# Tuning a nanobody against a bacterial nucleotidyltransferase domain-containing protein

The starting design was a 115-residue nanobody (VHH) directed at a bacterial nucleotidyltransferase domain-containing protein. All structures and binding outcomes described here came from computational prediction, not from measurement.

Target sequence: MRFGLSETEYEFITETIVKPLAAHGATVWCFGSRARGNNLRFSDLDLMVDAPADLQSQLDELAEQLVESNFPYKVDVVQLRNFAKAYLENFYRERVLWDSGLKSEKSQP

Starting nanobody: EVQLVESGGGLVQTGDSLRLSCAASGSTSTPYSMAWFRQAPGKQRELVARVFSSGKIFYADFAKVRFTISRDTAKQTVYLQMSSLRPEDTAVYYCAVYIDLRQYWGQGTQVTVSS

Predicted structure:
Amino acid sequence: MRFGLSETEYEFITETIVKPLAAHGATVWCFGSRARGNNLRFSDLDLMVDAPADLQSQLDELAEQLVESNFPYKVDVVQLRNFAKAYLENFYRERVLWDSGLKSEKSQP
Amino acid sequence: EVQLVESGGGLVQTGDSLRLSCAASGSTSTPYSMAWFRQAPGKQRELVARVFSSGKIFYADFAKVRFTISRDTAKQTVYLQMSSLRPEDTAVYYCAVYIDLRQYWGQGTQVTVSS
């Protein structure tokens, strides 16, 4: 199970958050316990967004969509530009890329 | 300049079916996703179903059996077919579309299911 999520949960996050952000030039990483593989069953899902523009209002809207969708875990979506400097070393050490699946070029034989 | 026009709500009896429609218009490209939400009196708005441009669909647990979301990409229209309606389905149903990292909302259509 990727990031301690079921296949349906993983696909929901991929379609709802990661693909739209990647289509707008962002990179999305998982961090925290779900990236380390030592999460509890209902641990938060911690996502980092690295984007060329400030997307805070868009991310706030996405967070509201997730609450309204009854996703079973809290999803914390933060931007790298706003992340506290004291925690950056741990983030870089533990981060795992969330593959968007938006390969636009020959990814098939 | 995205505009959403919802239709199909109304007063029905327990056990009836209803089909909601929502057409998206404006100069925008195809929405990344189209969705239905509902808000019952005294409750928070909740997702009913969402369909993505990839064709993937997600349903809330209460909707999985009785509701079907579909879309017509040529018309940029999303539908919600509701079957076996119950009084607890009484709510304002909202269409939403997700374009360019922003979600746009319709004004809502009332569905009332009497005993």

Residues are numbered sequentially along each chain, not by an antibody scheme.

The nanobody lay across two helical stretches of the target. On the first, its CDR2 residues F52, S54, K56 and F58 gathered around the target's E11, F12, E15 and T16, while Y32 of CDR1 rested on P20. In CDR3, Y98 and L101 reached between the stretches, and Q103 met E61 and Q65 on the second. Framework residues F37, R45 and L47 closed around the target's E68.

Each step mutated the reference, meaning the best design up to that point, and was compared with it.

## Step 1: Y98->L + Q103->T

With Y98->L + Q103->T in CDR3, the binder was predicted to outbind the starting design. L98 packed against the target's P20 and L62, as tyrosine had. T103 kept the backbone hydrogen bond to E61 and the hydrogen bond to Q65, but no longer packed on E61. Elsewhere, the binder's F58 lost touch with T8.

The smaller side chains may have done similar work with less crowding, although this step could not apportion the credit. Both mutations entered the reference.

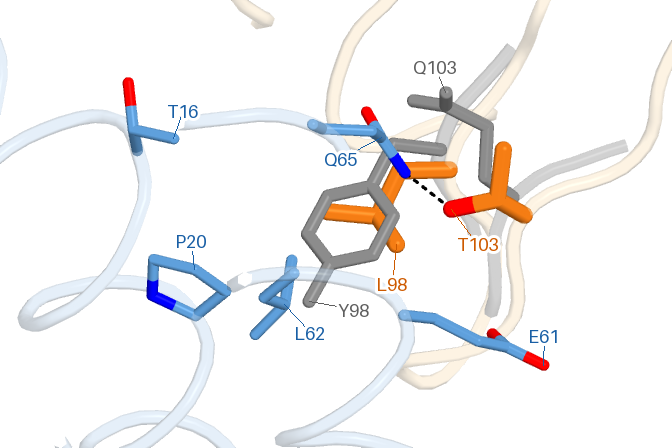
Y98->L + Q103->T beside target residues P20, E61, L62 and Q65, with old side chains in gray, new ones in orange and target residues in blue. In every panel, a dashed line is a polar contact in that particular model; only those that persist from model to model count as bonds in the text.

## Step 2: F58->Y

F58->Y made predicted binding much weaker. In CDR2, the phenylalanine had lain against the target's E11, F12 and E15, whereas the tyrosine variant could not be placed with confidence. Tyrosine adds only a hydroxyl, so this spot may have lacked room or a partner for a polar tip. F58 stayed.

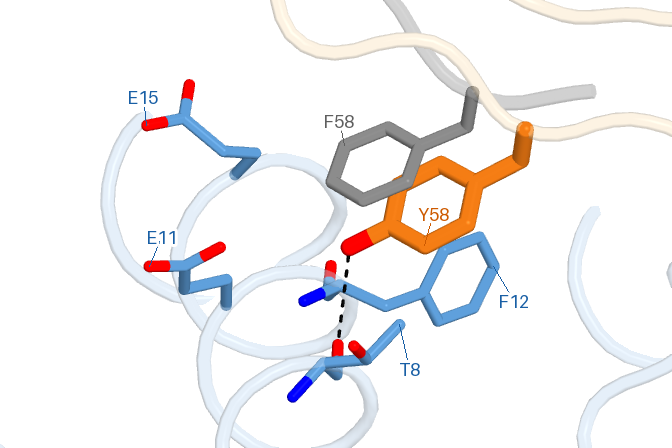
F58->Y with target residues E11, F12 and E15.

## Step 3: K56->S

Introducing K56->S sharply decreased the predicted affinity. This CDR2 lysine had packed against the target's E11 and E15 and formed salt bridges with both, despite the like charge of K19 nearby. Serine gave no reliable pose, plausibly because it is too short and uncharged to engage those glutamates. K56 was retained.

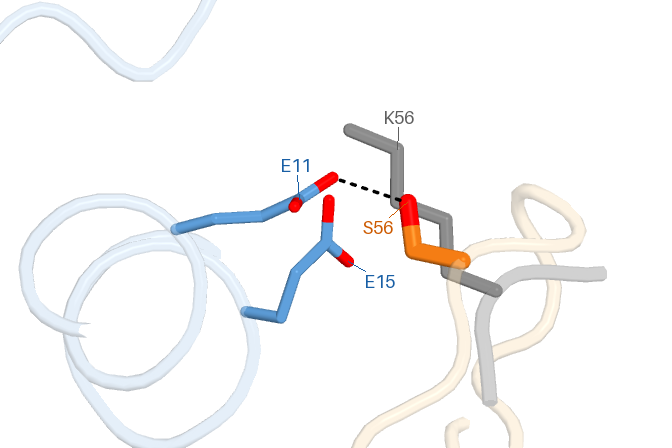
K56->S near the target's E11 and E15.

## Step 4: Y32->H

Y32->H greatly weakened modelled binding. In the reference, this CDR1 tyrosine hydrogen-bonded to both the backbone and side chain of the target's E15 and packed on P20. Histidine kept the backbone bond and the packing but lost the side-chain bond. The binder's F58 also slipped off E11 and E15, and T103 stopped packing on Q65.

The shorter ring may have subtly shifted how the nanobody sat. The reference kept Y32.

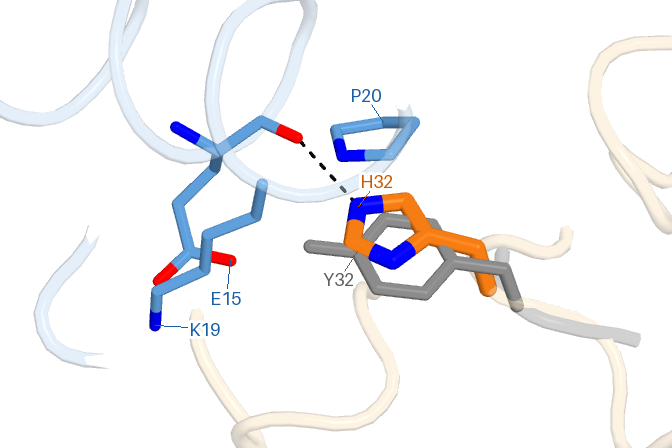
Y32->H among target residues E15, K19 and P20.

## Step 5: S54->G

The prediction classed S54->G as affinity-enhancing. This CDR2 serine had only grazed the target's E15, and glycine made no lasting contact. The binder's T103 also lost its packing on Q65, so the contacts did not explain the gain. Glycine allows backbone angles that other residues resist, which may have eased the loop's turn. G54 was carried forward.

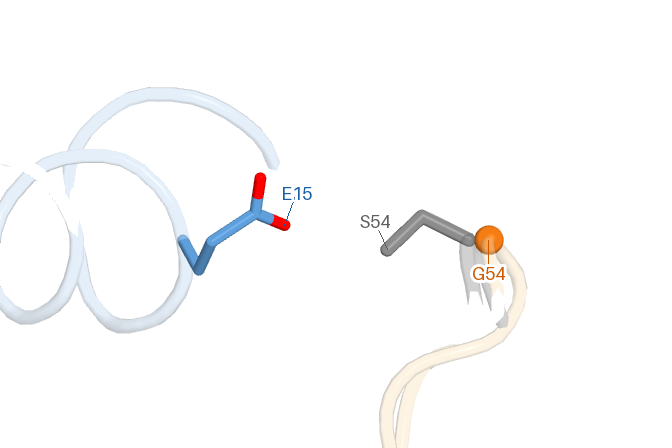
S54->G beside the target's E15.

## Step 6: R50->G

With R50->G in place, the binder was predicted to fall far short of the reference. The CDR2 arginine had hydrogen-bonded to the target's Q65, and without it the model found no convincing arrangement. Glycine removes reach, charge and hydrogen-bond donors at once, and any of these could have mattered on so acidic a surface. R50 stayed.

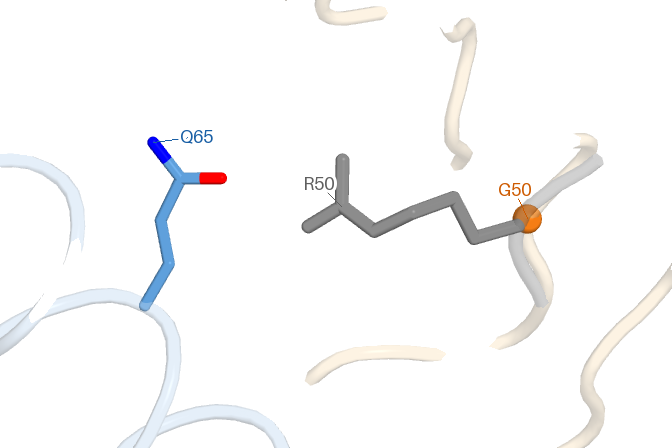
R50->G near the target's Q65, with the variant laid onto the earlier design's pose.

## Step 7: R50->H + T103->S

R50->H + T103->S made computed binding far weaker. Both original residues had hydrogen-bonded to the target's Q65, and T103 had also bonded through its backbone to E61. The variant adopted a different pose, in which neither new residue held a steady contact. Disturbing two partners of Q65 may have released that helix, though neither mutation could be blamed alone. Both were discarded.

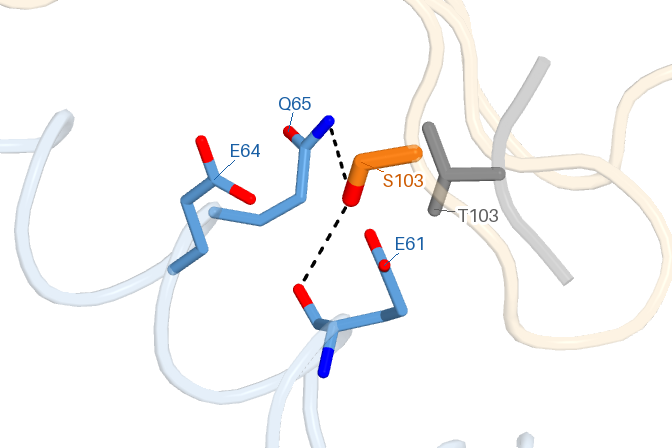
The T103->S mutation with target residues E61, E64 and Q65.

## Step 8: Y32->F

Introducing Y32->F caused a large drop in predicted affinity, and the complex could not be modelled confidently. Phenylalanine retained a ring that could cover the target's P20, but lacked the hydroxyl for hydrogen bonding to E15. Together with the histidine result, this suggested that the position needed both tyrosine's length and its polar tip. Y32 remained.

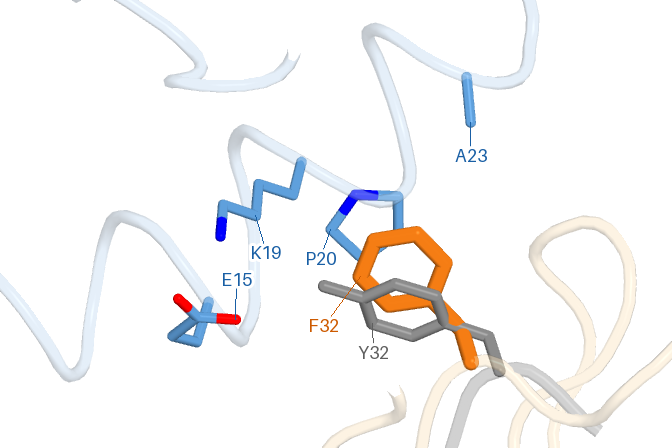
Y32->F beside the target's E15, K19, P20 and A23.

## Step 9: T103->Q

T103->Q, which restored the starting residue, was predicted to weaken binding severely. Glutamine kept the backbone bond to the target's E61, but only packed on Q65 where threonine had hydrogen-bonded to it. The binder's F37 also lost contact with Q65.

In this background, a short, branched side chain seemed to hold its polar group in place better than a long, flexible one. T103 was kept.

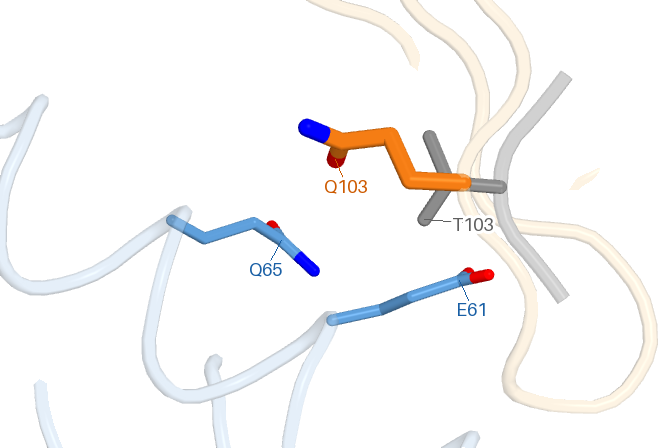
T103->Q next to target residues E61 and Q65.

## Step 10: R102->I

R102->I emerged from the prediction as strongly affinity-reducing. This CDR3 arginine had hydrogen-bonded to the target's S57, packed on Q58 and formed a salt bridge with E61. Isoleucine yielded no trustworthy pose, probably because a nonpolar side chain was a poor match for this polar, acidic patch. R102 stayed.

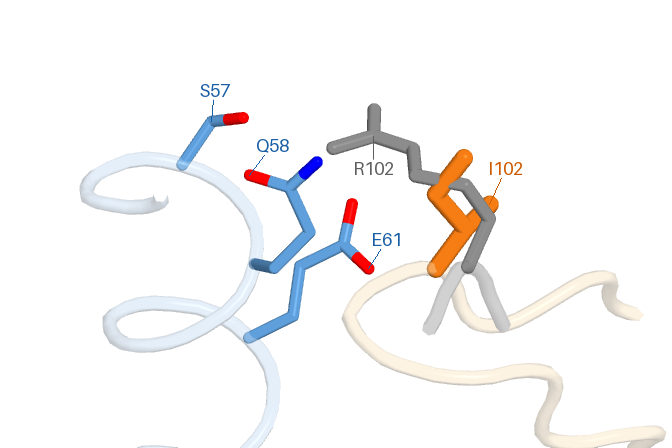
R102->I near the target's S57, Q58 and E61, with the variant laid onto the earlier design's pose.

## Step 11: F58->I

With F58->I, the binder was expected to underperform the reference by a wide margin, and its placement became uncertain. Isoleucine is hydrophobic too, but its compact, branched shape probably could not replace a flat ring spread over the target's E11, F12 and E15. The mutation was dropped.

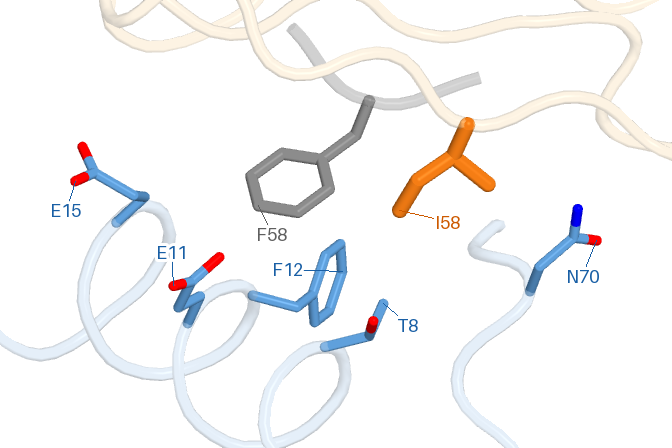
F58->I with target residues E11, F12 and E15.

## Step 12: L101->I + R102->S

L101->I + R102->S made predicted binding much weaker. L101 had nestled among the target's P20, L21, H24, L55 and Q58, while R102 engaged S57, Q58 and E61. No dependable pose remained. Isoleucine's different branching may have fitted the pocket poorly, but losing the arginine might have been enough by itself. Neither mutation was kept.

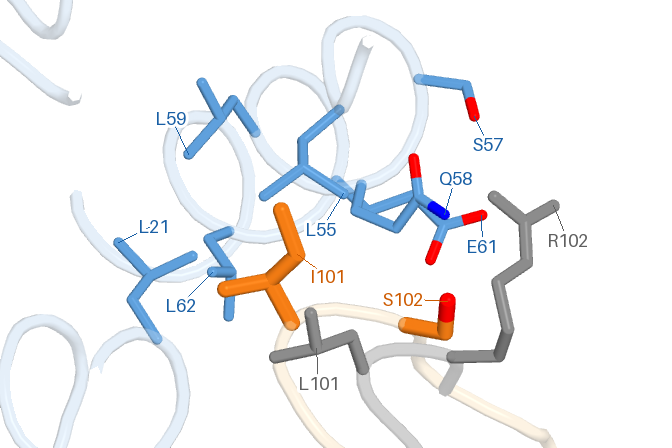
L101->I + R102->S near the target's L21, L55, S57, Q58 and E61, with the variant laid onto the earlier design's pose.

## Step 13: F58->L

Introducing F58->L steeply lowered the computed affinity, again leaving the pose unresolved. Like isoleucine, leucine offered hydrophobicity without an aromatic face for the target's E11, F12 and E15. Considered alongside tyrosine, these variants pointed to a need for a flat ring with no polar tip. F58 remained.

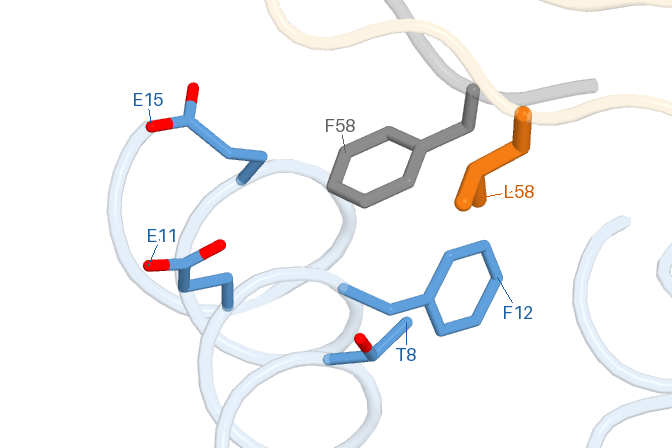
F58->L beside the target's E11, F12 and E15.

## Step 14: F52->V

F52->V greatly strengthened predicted binding. The CDR2 phenylalanine had packed on the target's E15 and T16, whereas valine only brushed E15. Other binder residues gained packing: K56 on E11, F58 on T16 and L98 on L62. Y32 gave up its bond to the E15 side chain but kept the one to the backbone.

The bulky ring may have been preventing its neighbours from settling, a reminder that a residue can touch the target without helping. V52 joined the reference.

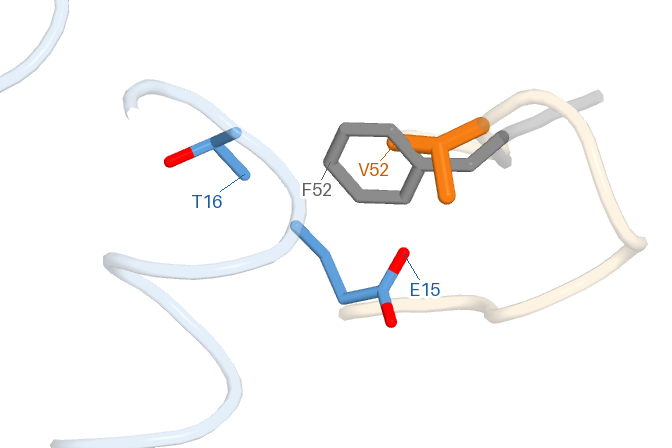
F52->V with target residues E15 and T16.

## Step 15: Y32->F

Tried on the new reference, Y32->F was classed as affinity-reducing in the prediction, though less severely than before. Phenylalanine packed on the target's K19 and P20 but lost the hydrogen bond to the E15 backbone. Further away, the binder's L98 left L62, D100 lost its hydrogen bond to H24, and W105 came off Q65.

Extra packing apparently could not replace the hydroxyl's anchoring role. Y32 was retained.

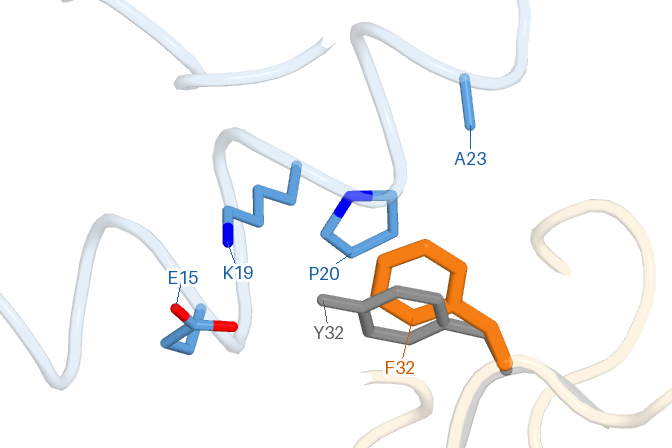
Y32->F among the target's E15, K19, P20 and A23.

## Step 16: R102->L

With R102->L in place, the binder was predicted to do far worse than the reference. By now the arginine only packed on the target's Q58, and leucine did the same. Y32 gained packing on K19, but the binder's T103 lost its backbone bond to E61 and W105 lost contact with Q65.

Arginine may have steadied CDR3 against the acidic helix even without a persistent salt bridge, which would also fit the isoleucine and serine variants. R102 stayed.

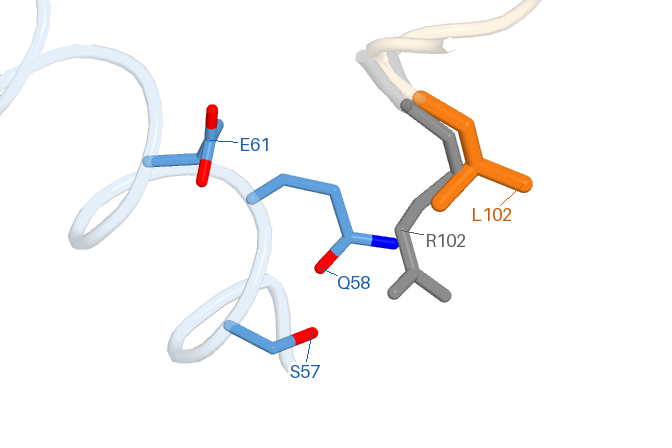
R102->L near target residues S57, Q58 and E61.

## The resulting design and what the target favors

The best design came from step 14 and carried F52->V + S54->G + Y98->L + Q103->T. It had a confidently modelled interface and was predicted to bind far better than the start.

Final nanobody: EVQLVESGGGLVQTGDSLRLSCAASGSTSTPYSMAWFRQAPGKQRELVARVVSGGKIFYADFAKVRFTISRDTAKQTVYLQMSSLRPEDTAVYYCAVLIDLRTYWGQGTQVTVSS

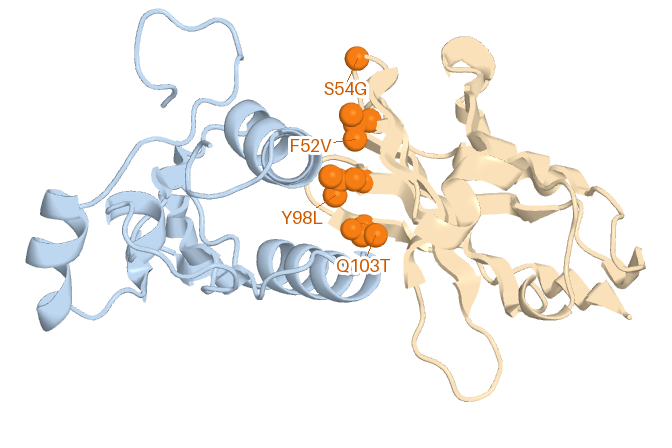
The final complex, with the target in pale blue, the binder in pale orange and side chains that differ from the start as orange spheres.

Against the target's first helical stretch, the predictions favored phenylalanine at binder position 58 over F12, a long positive side chain at 56 beside E11 and E15, and tyrosine at 32 to cover P20 and bond to the E15 backbone. Nearby, they preferred smaller residues, with valine at 52 and glycine at 54.

Along the second stretch, they favored arginines at binder positions 50 and 102 and threonine at 103, facing the target's Q58, E61 and Q65. Leucines at 98 and 101 supplied hydrophobic packing between the helices, and framework residues F37, R45 and L47 held the region around E68, although none of these five was tested alone.

Overall, the predictions argued against removing positive charge from this acidic interface, altering the rings at 32 and 58 even conservatively, and keeping bulk at 52 merely because it touched the target.